# Interface substitutions in a minibinder against a Cryptosporangium AraC-type protein

The starting design was a 65-residue minibinder, modelled with its first strand paired against a strand of the target, an AraC-type DNA-binding domain-containing protein from Cryptosporangium.

Target sequence, possibly a single domain of the protein: MHAPTTTTEIVLSVCCTGRPELVVLGPRTRALYYEPNGNPVAPRFRLTAGQARAAFGMPVTEFTDQVVPLPSADAGQLAERWLAAPSRPGAVLEPYLAAAAPAADRETRWVDAAAARLAGGTPIAAVADDLGVSERHLRNRFAAAVGVSPKHYARIQRVRRVLDEIGSAPFAQLAAQAGYYDQSHLGREFRQLMGVSPAAFAAGRRPAPRTCATTKAS

Starting binder sequence: DLSWSLSGPSFERDGDIFTFKVGNTTYVYDAKTRTLYEKDKDGNLVEIAKNAKLKSPDKDYEVYV

A model of the two together, with the target as the first chain:
Amino acid sequence: MHAPTTTTEIVLSVCCTGRPELVVLGPRTRALYYEPNGNPVAPRFRLTAGQARAAFGMPVTEFTDQVVPLPSADAGQLAERWLAAPSRPGAVLEPYLAAAAPAADRETRWVDAAAARLAGGTPIAAVADDLGVSERHLRNRFAAAVGVSPKHYARIQRVRRVLDEIGSAPFAQLAAQAGYYDQSHLGREFRQLMGVSPAAFAAGRRPAPRTCATTKAS
Amino acid sequence: DLSWSLSGPSFERDGDIFTFKVGNTTYVYDAKTRTLYEKDKDGNLVEIAKNAKLKSPDKDYEVYV
């Protein structure tokens, strides 16, 4: 299962022949369930919201719910270099990211600050007020940079907090700790993003796996 | 921020010890001490991260630093 996520990631994928490639994993708006097929261990480098926006020269919404090859002529060479030192992507990727986006510092900081506040459970209206912008301005700028709306970003963060602690406490406690109004609110949101209830998930029940790539419509 | 996704037969587990490979490099994660190691060419474990987190929202695992 791939959990919903608010991040864009660069993944070093190694096929059975040992040939490395770089793949971009965009934000995922809902859980993806797949049949186990012995996927190799893949190192994943998480981009900040600002890095993701700057690195590709296009809105991150182009990658939402997508798995695509890194759109760079250097991708093969970067993949080989990363494979040679898998725990040290910084020496390989940071120069590439810096060269792609030399002028993004202010908007990078603004987006990252908004994301941190939303992840901490700050209401959208309060985030907009603290940043000195309207909610409409926040929605438009944040969605273009992050690939999901501020509202869906907060939903994913809440669901992930429950996922991290599922089985460790009663659902009423998990709901309160994760920032839900009550257990019923948790139940509805968890089912929307995960495809099953929290109780079903904790009991090992899962939706039927998909054989195709995810779509934004689902 | 760096992580590894461990799924299916892609890793070995013995209690709190997770062993996995990326290319020709072997990694060992000790969940009890929350320490990630890289195995060097001589077979010695070299600490590469402390306080590494393990997440398991399903049967898969993710180690991240």

Binder Asp1 and Ser3 formed backbone hydrogen bonds with target Arg46 and Arg44, respectively. Binder Trp4, Leu6, Phe20 and Val22 gathered around target Val41, while binder Tyr27 lay against the target's Pro86–Ser87 loop. Binder Asp1, Lys55, Asp58 and Glu62 formed salt bridges with target Arg46, Asp164, Arg206 and Arg44, in that order.

All structures and effects on binding reported here came from computation, not experiment. Each candidate was made from, and compared with, the best design up to that point, termed the reference.

## The Val41 patch and the adjoining target strand

The predicted outcome of F20H for engagement of the target was a large loss. Phe20, in the binder's third strand, had rested against target Val41, and with histidine no reliable bound arrangement emerged. A smaller, more polar ring probably made a poor partner for this nonpolar side chain, and Phe20 was retained.

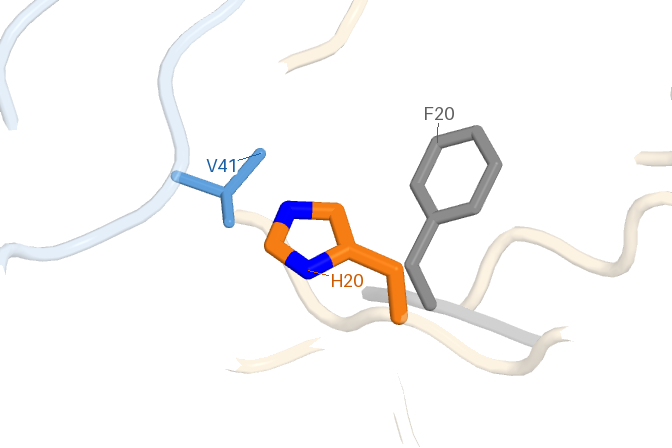
F20H is shown near target Val41, with the old side chain in gray, the new one in orange and the target residue in blue. Dashes in these pictures mark polar contacts in a single prediction; the text follows the consensus of the predictions, so the two can differ.

The computed affinity conferred by S3M with E62Q roughly equalled that of the reference. Binder Ser3 had paired with the backbone of target Arg44, which Met3 only grazed. In the binder's eighth strand, Gln62 gave up the salt bridge to the same arginine and found no lasting partner. Neither contact appeared essential, and the pair was not carried forward.

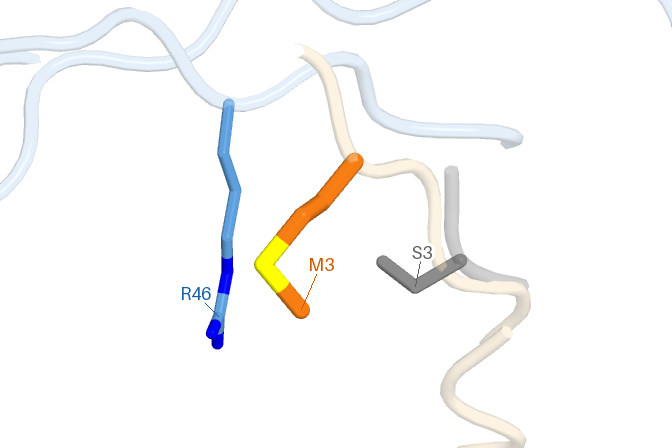
S3M is shown with target Arg46, the old binder superimposed on the new pose.

## The target's Pro86–Ser87 loop

Y27F amounted to a predicted improvement and became the reference. In the binder's fourth strand, Phe27 kept the packing against target Pro86 and Ser87 but lacked the hydroxyl for tyrosine's hydrogen bond to the Ser87 backbone. Binder Ile48 gained contact with Ser87, while binder Trp4 lost it and binder Pro57 parted from target Leu163. The ring seemed to matter more than the hydroxyl, whose bond may not have repaid the cost of shedding water.

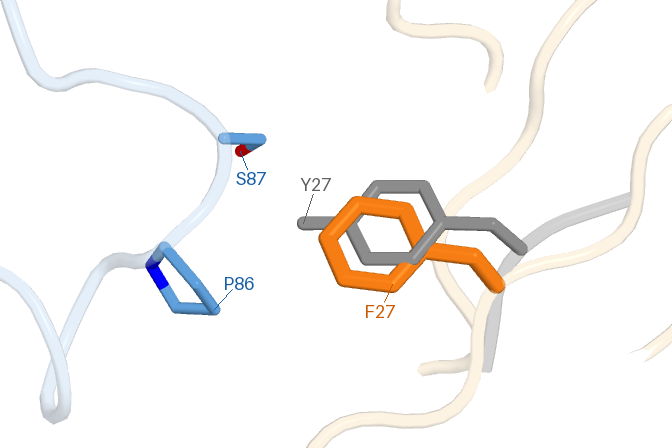
Y27F is shown beside target Pro86 and Ser87.

## Polar contacts around the interface

Were the binder to take on S3E and D58F, the model indicated, binding would hardly change. The binder shifted, and its Glu3 formed a backbone hydrogen bond and a salt bridge with target Arg46, replacing those of binder Asp1; Ser3 had paired with target Arg44. Binder loop residue Phe58 stayed against target Met1 and exchanged the Arg206 salt bridge for packing with target Phe201 and Arg206. Binder Trp4 gained target Phe45, Ser87 and Pro89, while binder Leu2 left Pro89. Gains and losses apparently cancelled, and the reference stood.

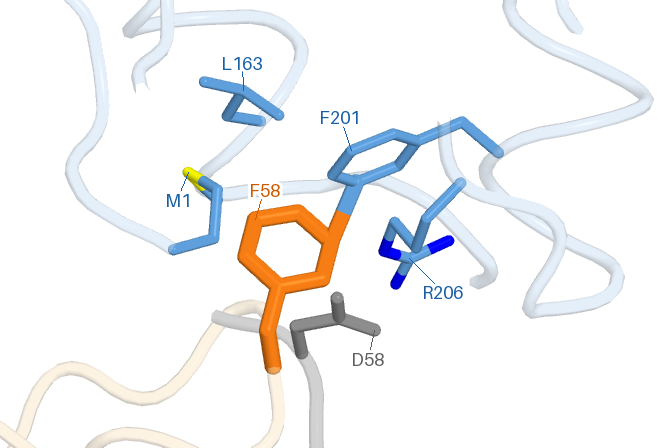
D58F is shown among target Met1, Leu163, Phe201 and Arg206.

In terms of predicted binding, S10N left the binder on par with the reference. Ser10, in a binder loop, had only brushed target Asn39 and Val41. Asn10 hydrogen-bonded to the Asn39 backbone and leaned on Val41, but such a bond may merely have replaced one to water. The substitution was not kept.

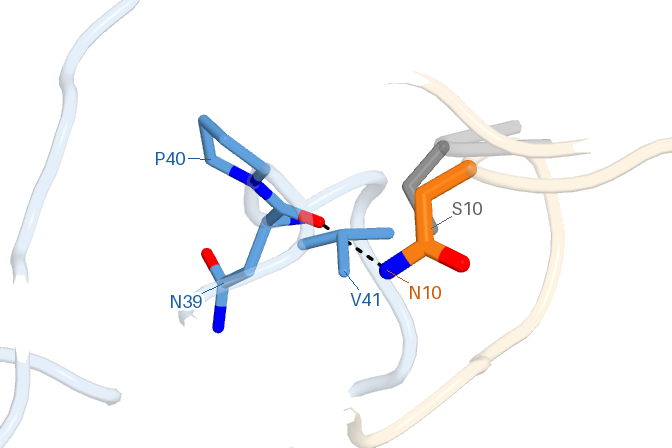
S10N is shown with target Asn39, Pro40 and Val41.

Modelled binding of the K55L variant was impaired. In this reference, Lys55 of the binder's seventh strand made only marginal contact with Asp164 on a target helix, as did Leu55, so direct contacts did not explain the loss. Removal of a longer-range attraction to the aspartate was one possibility. Lysine was retained.

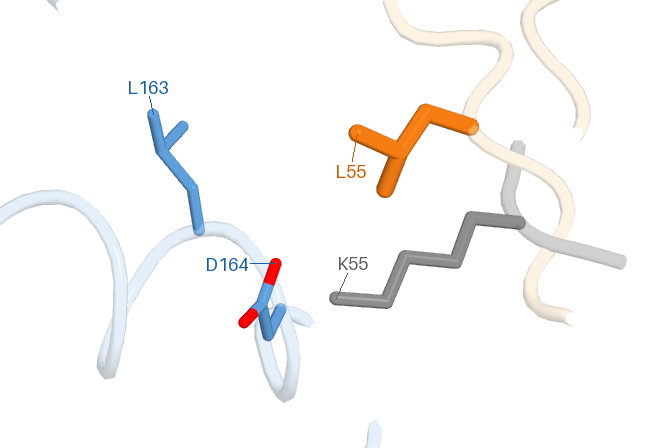
K55L is shown near target Leu163 and Asp164.

## The central nonpolar surface and its borders

For F20S with E38K, the computed outcome was a large loss of target engagement, and both were discarded. Binder Phe20 had covered target Val41, and Glu38 in the binder's fifth strand had hydrogen-bonded to target Ser87; the candidate could not be placed with confidence. Given the F20H result, removal of the phenyl ring was a plausible cause, although the effect of the charge reversal could not be separated from it.

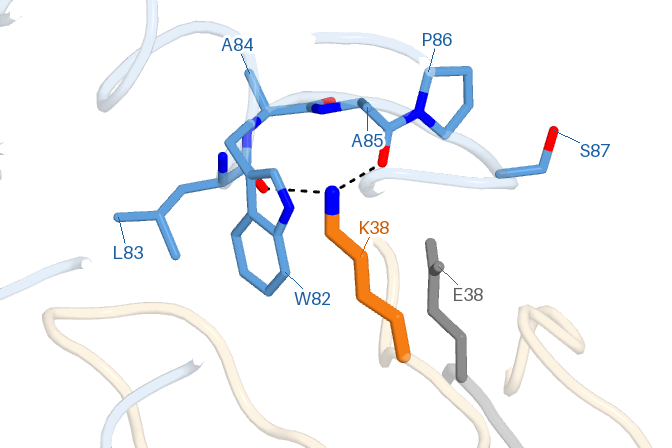
E38K is shown with the target segment from Trp82 to Ser87.

The affinity expected from L2F approximately matched that of the reference. In the binder's first strand, Phe2 preserved leucine's contact with target Pro89 and also reached Phe45, while binder Ser5 gained a backbone hydrogen bond with target Ala42. The site evidently had room for a ring, but the added contacts brought no clear benefit, and Leu2 stayed.

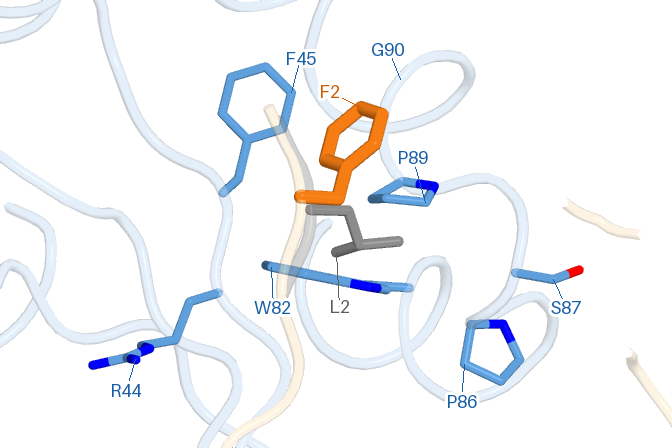
L2F is shown amid target residues including Phe45, Ser87 and Pro89.

S5Q with Y64W was, in sum, a neutral change by prediction. Binder Gln5 kept serine's hydrogen bond to target Arg44, lay against that residue and also bonded to target Tyr34. In the binder's eighth strand, Trp64 settled on target Arg46, which Tyr64 had scarcely reached, and binder Pro57 regained target Leu163. The richer contacts did not account for the flat result, and neither substitution was adopted.

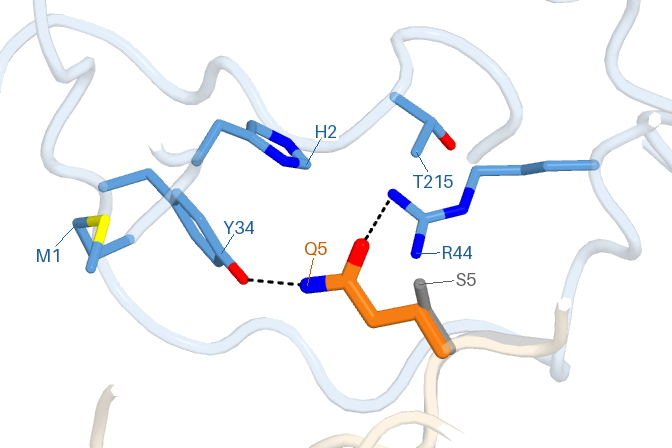
S5Q is shown with target residues including Tyr34 and Arg44.

Had the binder adopted K21E, the expected result would have been essentially unchanged binding. Lysine and glutamate at this third-strand position each made only glancing contact with target Val41. Tolerance of a charge reversal suggested that the side chain had little role at the interface, and the reference was kept.

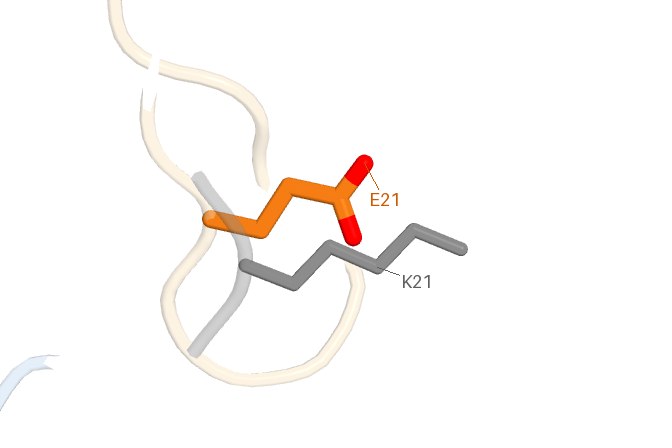
K21E is shown with no target residue close enough to be drawn.

V22W made the binder inferior to the reference in modelled binding and was dropped. Val22, also in the binder's third strand, had contacted target Val41, Pro43 and Pro86. Trp22 kept these and added target Leu12, Val14 and Ala42. Binder Trp4 regained target Ser87, but binder Ser5 lost its hydrogen bond to target Arg44. The bulky indole may have crowded a site that valine already fitted, disturbing the neighbouring strand contacts.

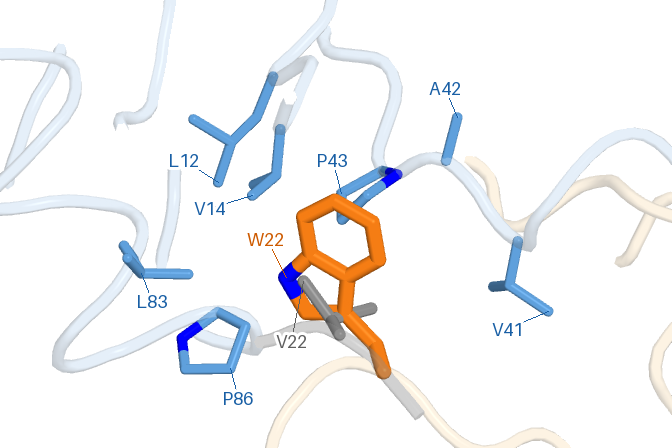
V22W is shown among target residues including Leu12, Val14, Val41, Pro43 and Pro86.

## Salt bridges to target Arg206 and Arg44

Binding of the variant carrying D58F alone was predicted to be impaired, so Asp58 remained. Binder Asp58 had touched target Met1 and paired with Arg206, whereas Phe58 met only target Phe201. Binder Asp1 also lost its salt bridge to target Arg46. The new packing probably failed to replace the charge pairs; in the earlier neutral combination, S3E and the shifted pose may have compensated.

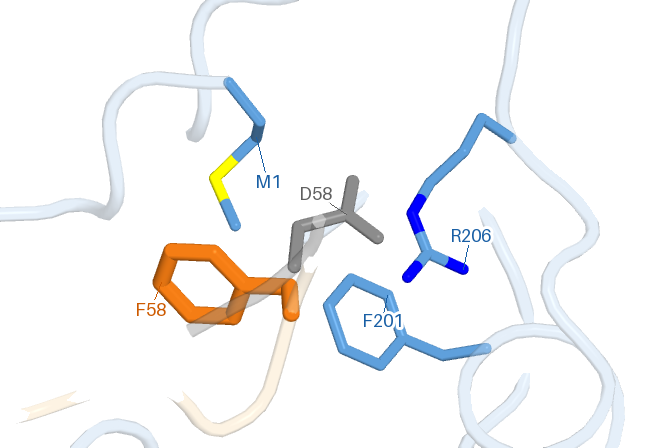
D58F is shown with target Met1, Phe201 and Arg206.

The computed outcome of E62Q alone was no appreciable change in engagement. The salt bridge from binder Glu62 to target Arg44 dwindled to a faint contact. This agreed with the result for S3M with E62Q and suggested that the charge pair contributed little net stability. Glutamate was left in place.

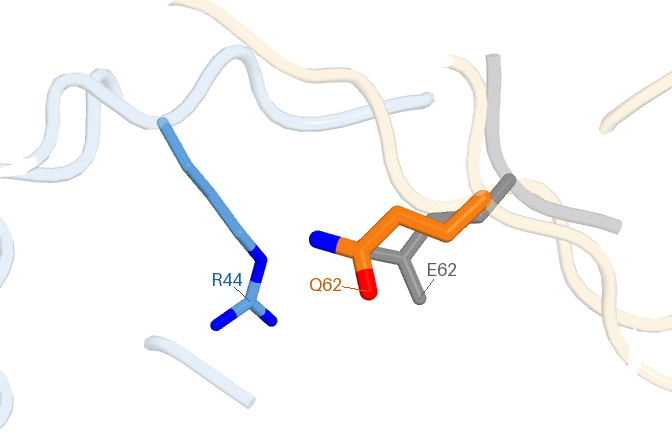
E62Q is shown beside target Arg44.

## The binder's first strand and outlying contacts

The predicted affinity conferred by L2Y with P57F exceeded that of the reference, and both were carried forward. Binder Tyr2 added target Phe45 to the existing Pro89 contact, and binder Ser5 gained a backbone hydrogen bond with target Ala42. In the binder's seventh strand, Pro57 had only skimmed target Met1 and Phe201; Phe57 rested on Met1, which binder Asp58 released. The neutral L2F candidate had produced similar first-strand contacts, pointing toward Phe57 or the tyrosine hydroxyl, but neither substitution was tested alone.

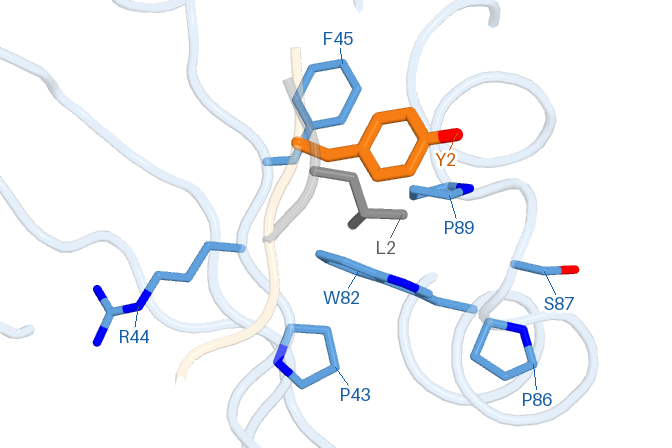
L2Y is shown amid target residues including Phe45, Ser87 and Pro89.

S10N with N24D amounted to a neutral change in computed binding and was not kept. Binder Ser10 now lay against target Pro40 and Val41; Asn10 kept Pro40 and again bonded to the target Asn39 backbone. Binder loop position 24 had no persistent target contact as either asparagine or aspartate. As before, the extra loop hydrogen bond seemed to offer little.

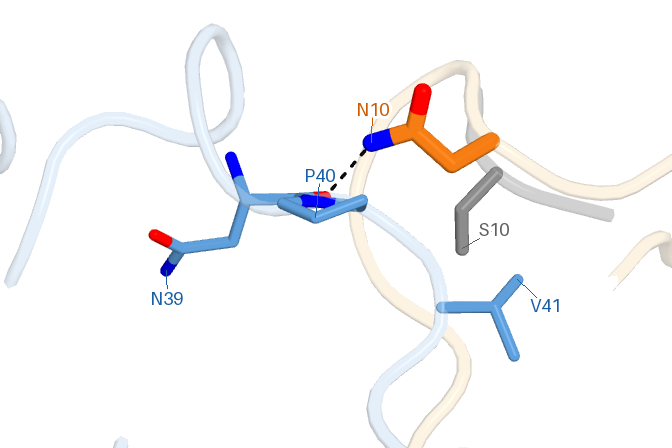
S10N is shown alongside target Asn39, Pro40 and Val41.

When the binder took on W4F, the predicted result was an improvement in binding, and this candidate became the reference. Binder Phe4 contacted target Val41 and Pro43, as tryptophan had. Nearby, binder Tyr2 gained packing against target Ser87 and a hydrogen bond to its backbone. The smaller ring may have preserved the nonpolar contact while allowing Tyr2 to settle against the target loop.

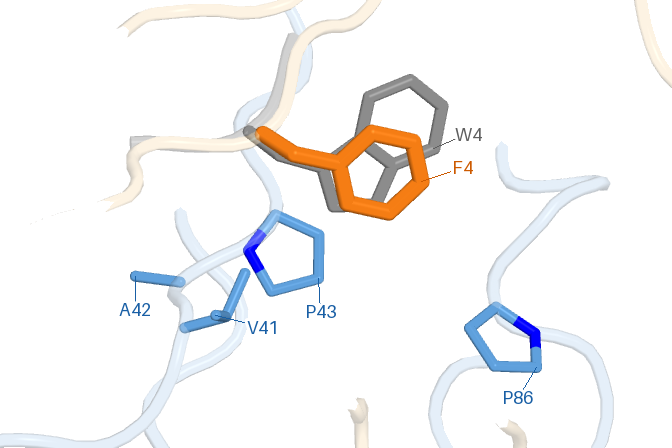
W4F is shown with target Val41, Ala42, Pro43 and Pro86.

## The interface as a whole

The best design combined L2Y, W4F, Y27F and P57F. Its interface was modelled with confidence, and its predicted binding was far better than that of the starting design.

Final binder sequence: DYSFSLSGPSFERDGDIFTFKVGNTTFVYDAKTRTLYEKDKDGNLVEIAKNAKLKSFDKDYEVYV

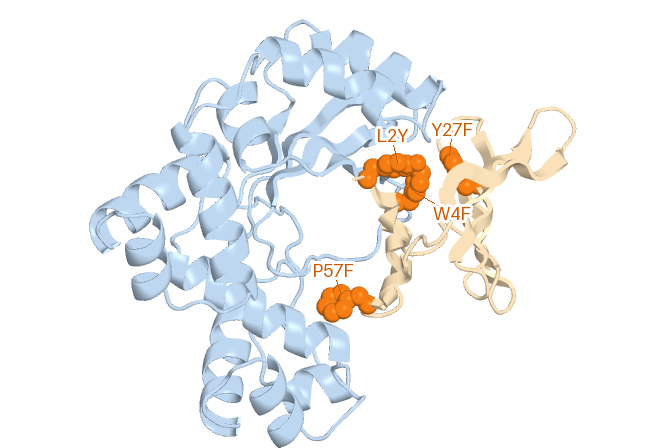
The whole final complex is shown with the target in pale blue, the binder in pale orange and the side chains that differ from the start as orange spheres.

The predictions favoured a binder that paired the backbone of residues 1, 3 and 5 with the target's Ala42–Arg46 strand and covered the adjacent surface with well-fitted nonpolar side chains. Binder Phe4, Leu6, Phe20 and a compact Val22 surrounded target Val41, while binder Phe27 and Tyr2 covered the region from target Pro86 to Pro89. Binder Phe57, favoured jointly with Tyr2, ultimately lay against target Met1, Ala3, Leu163 and Phe201. Lysine at binder position 55 and aspartate at 58 were preferred opposite target Asp164 and Arg206, whereas the charge at 62 was dispensable.

The predictions argued against a polar residue at binder position 20, tryptophan at 4 or 22, and an uncompensated nonpolar replacement at 55 or 58. Extra hydrogen bonds from positions 5 and 10 brought no evident gain, suggesting that fit on the central nonpolar surface mattered more than simply adding contacts.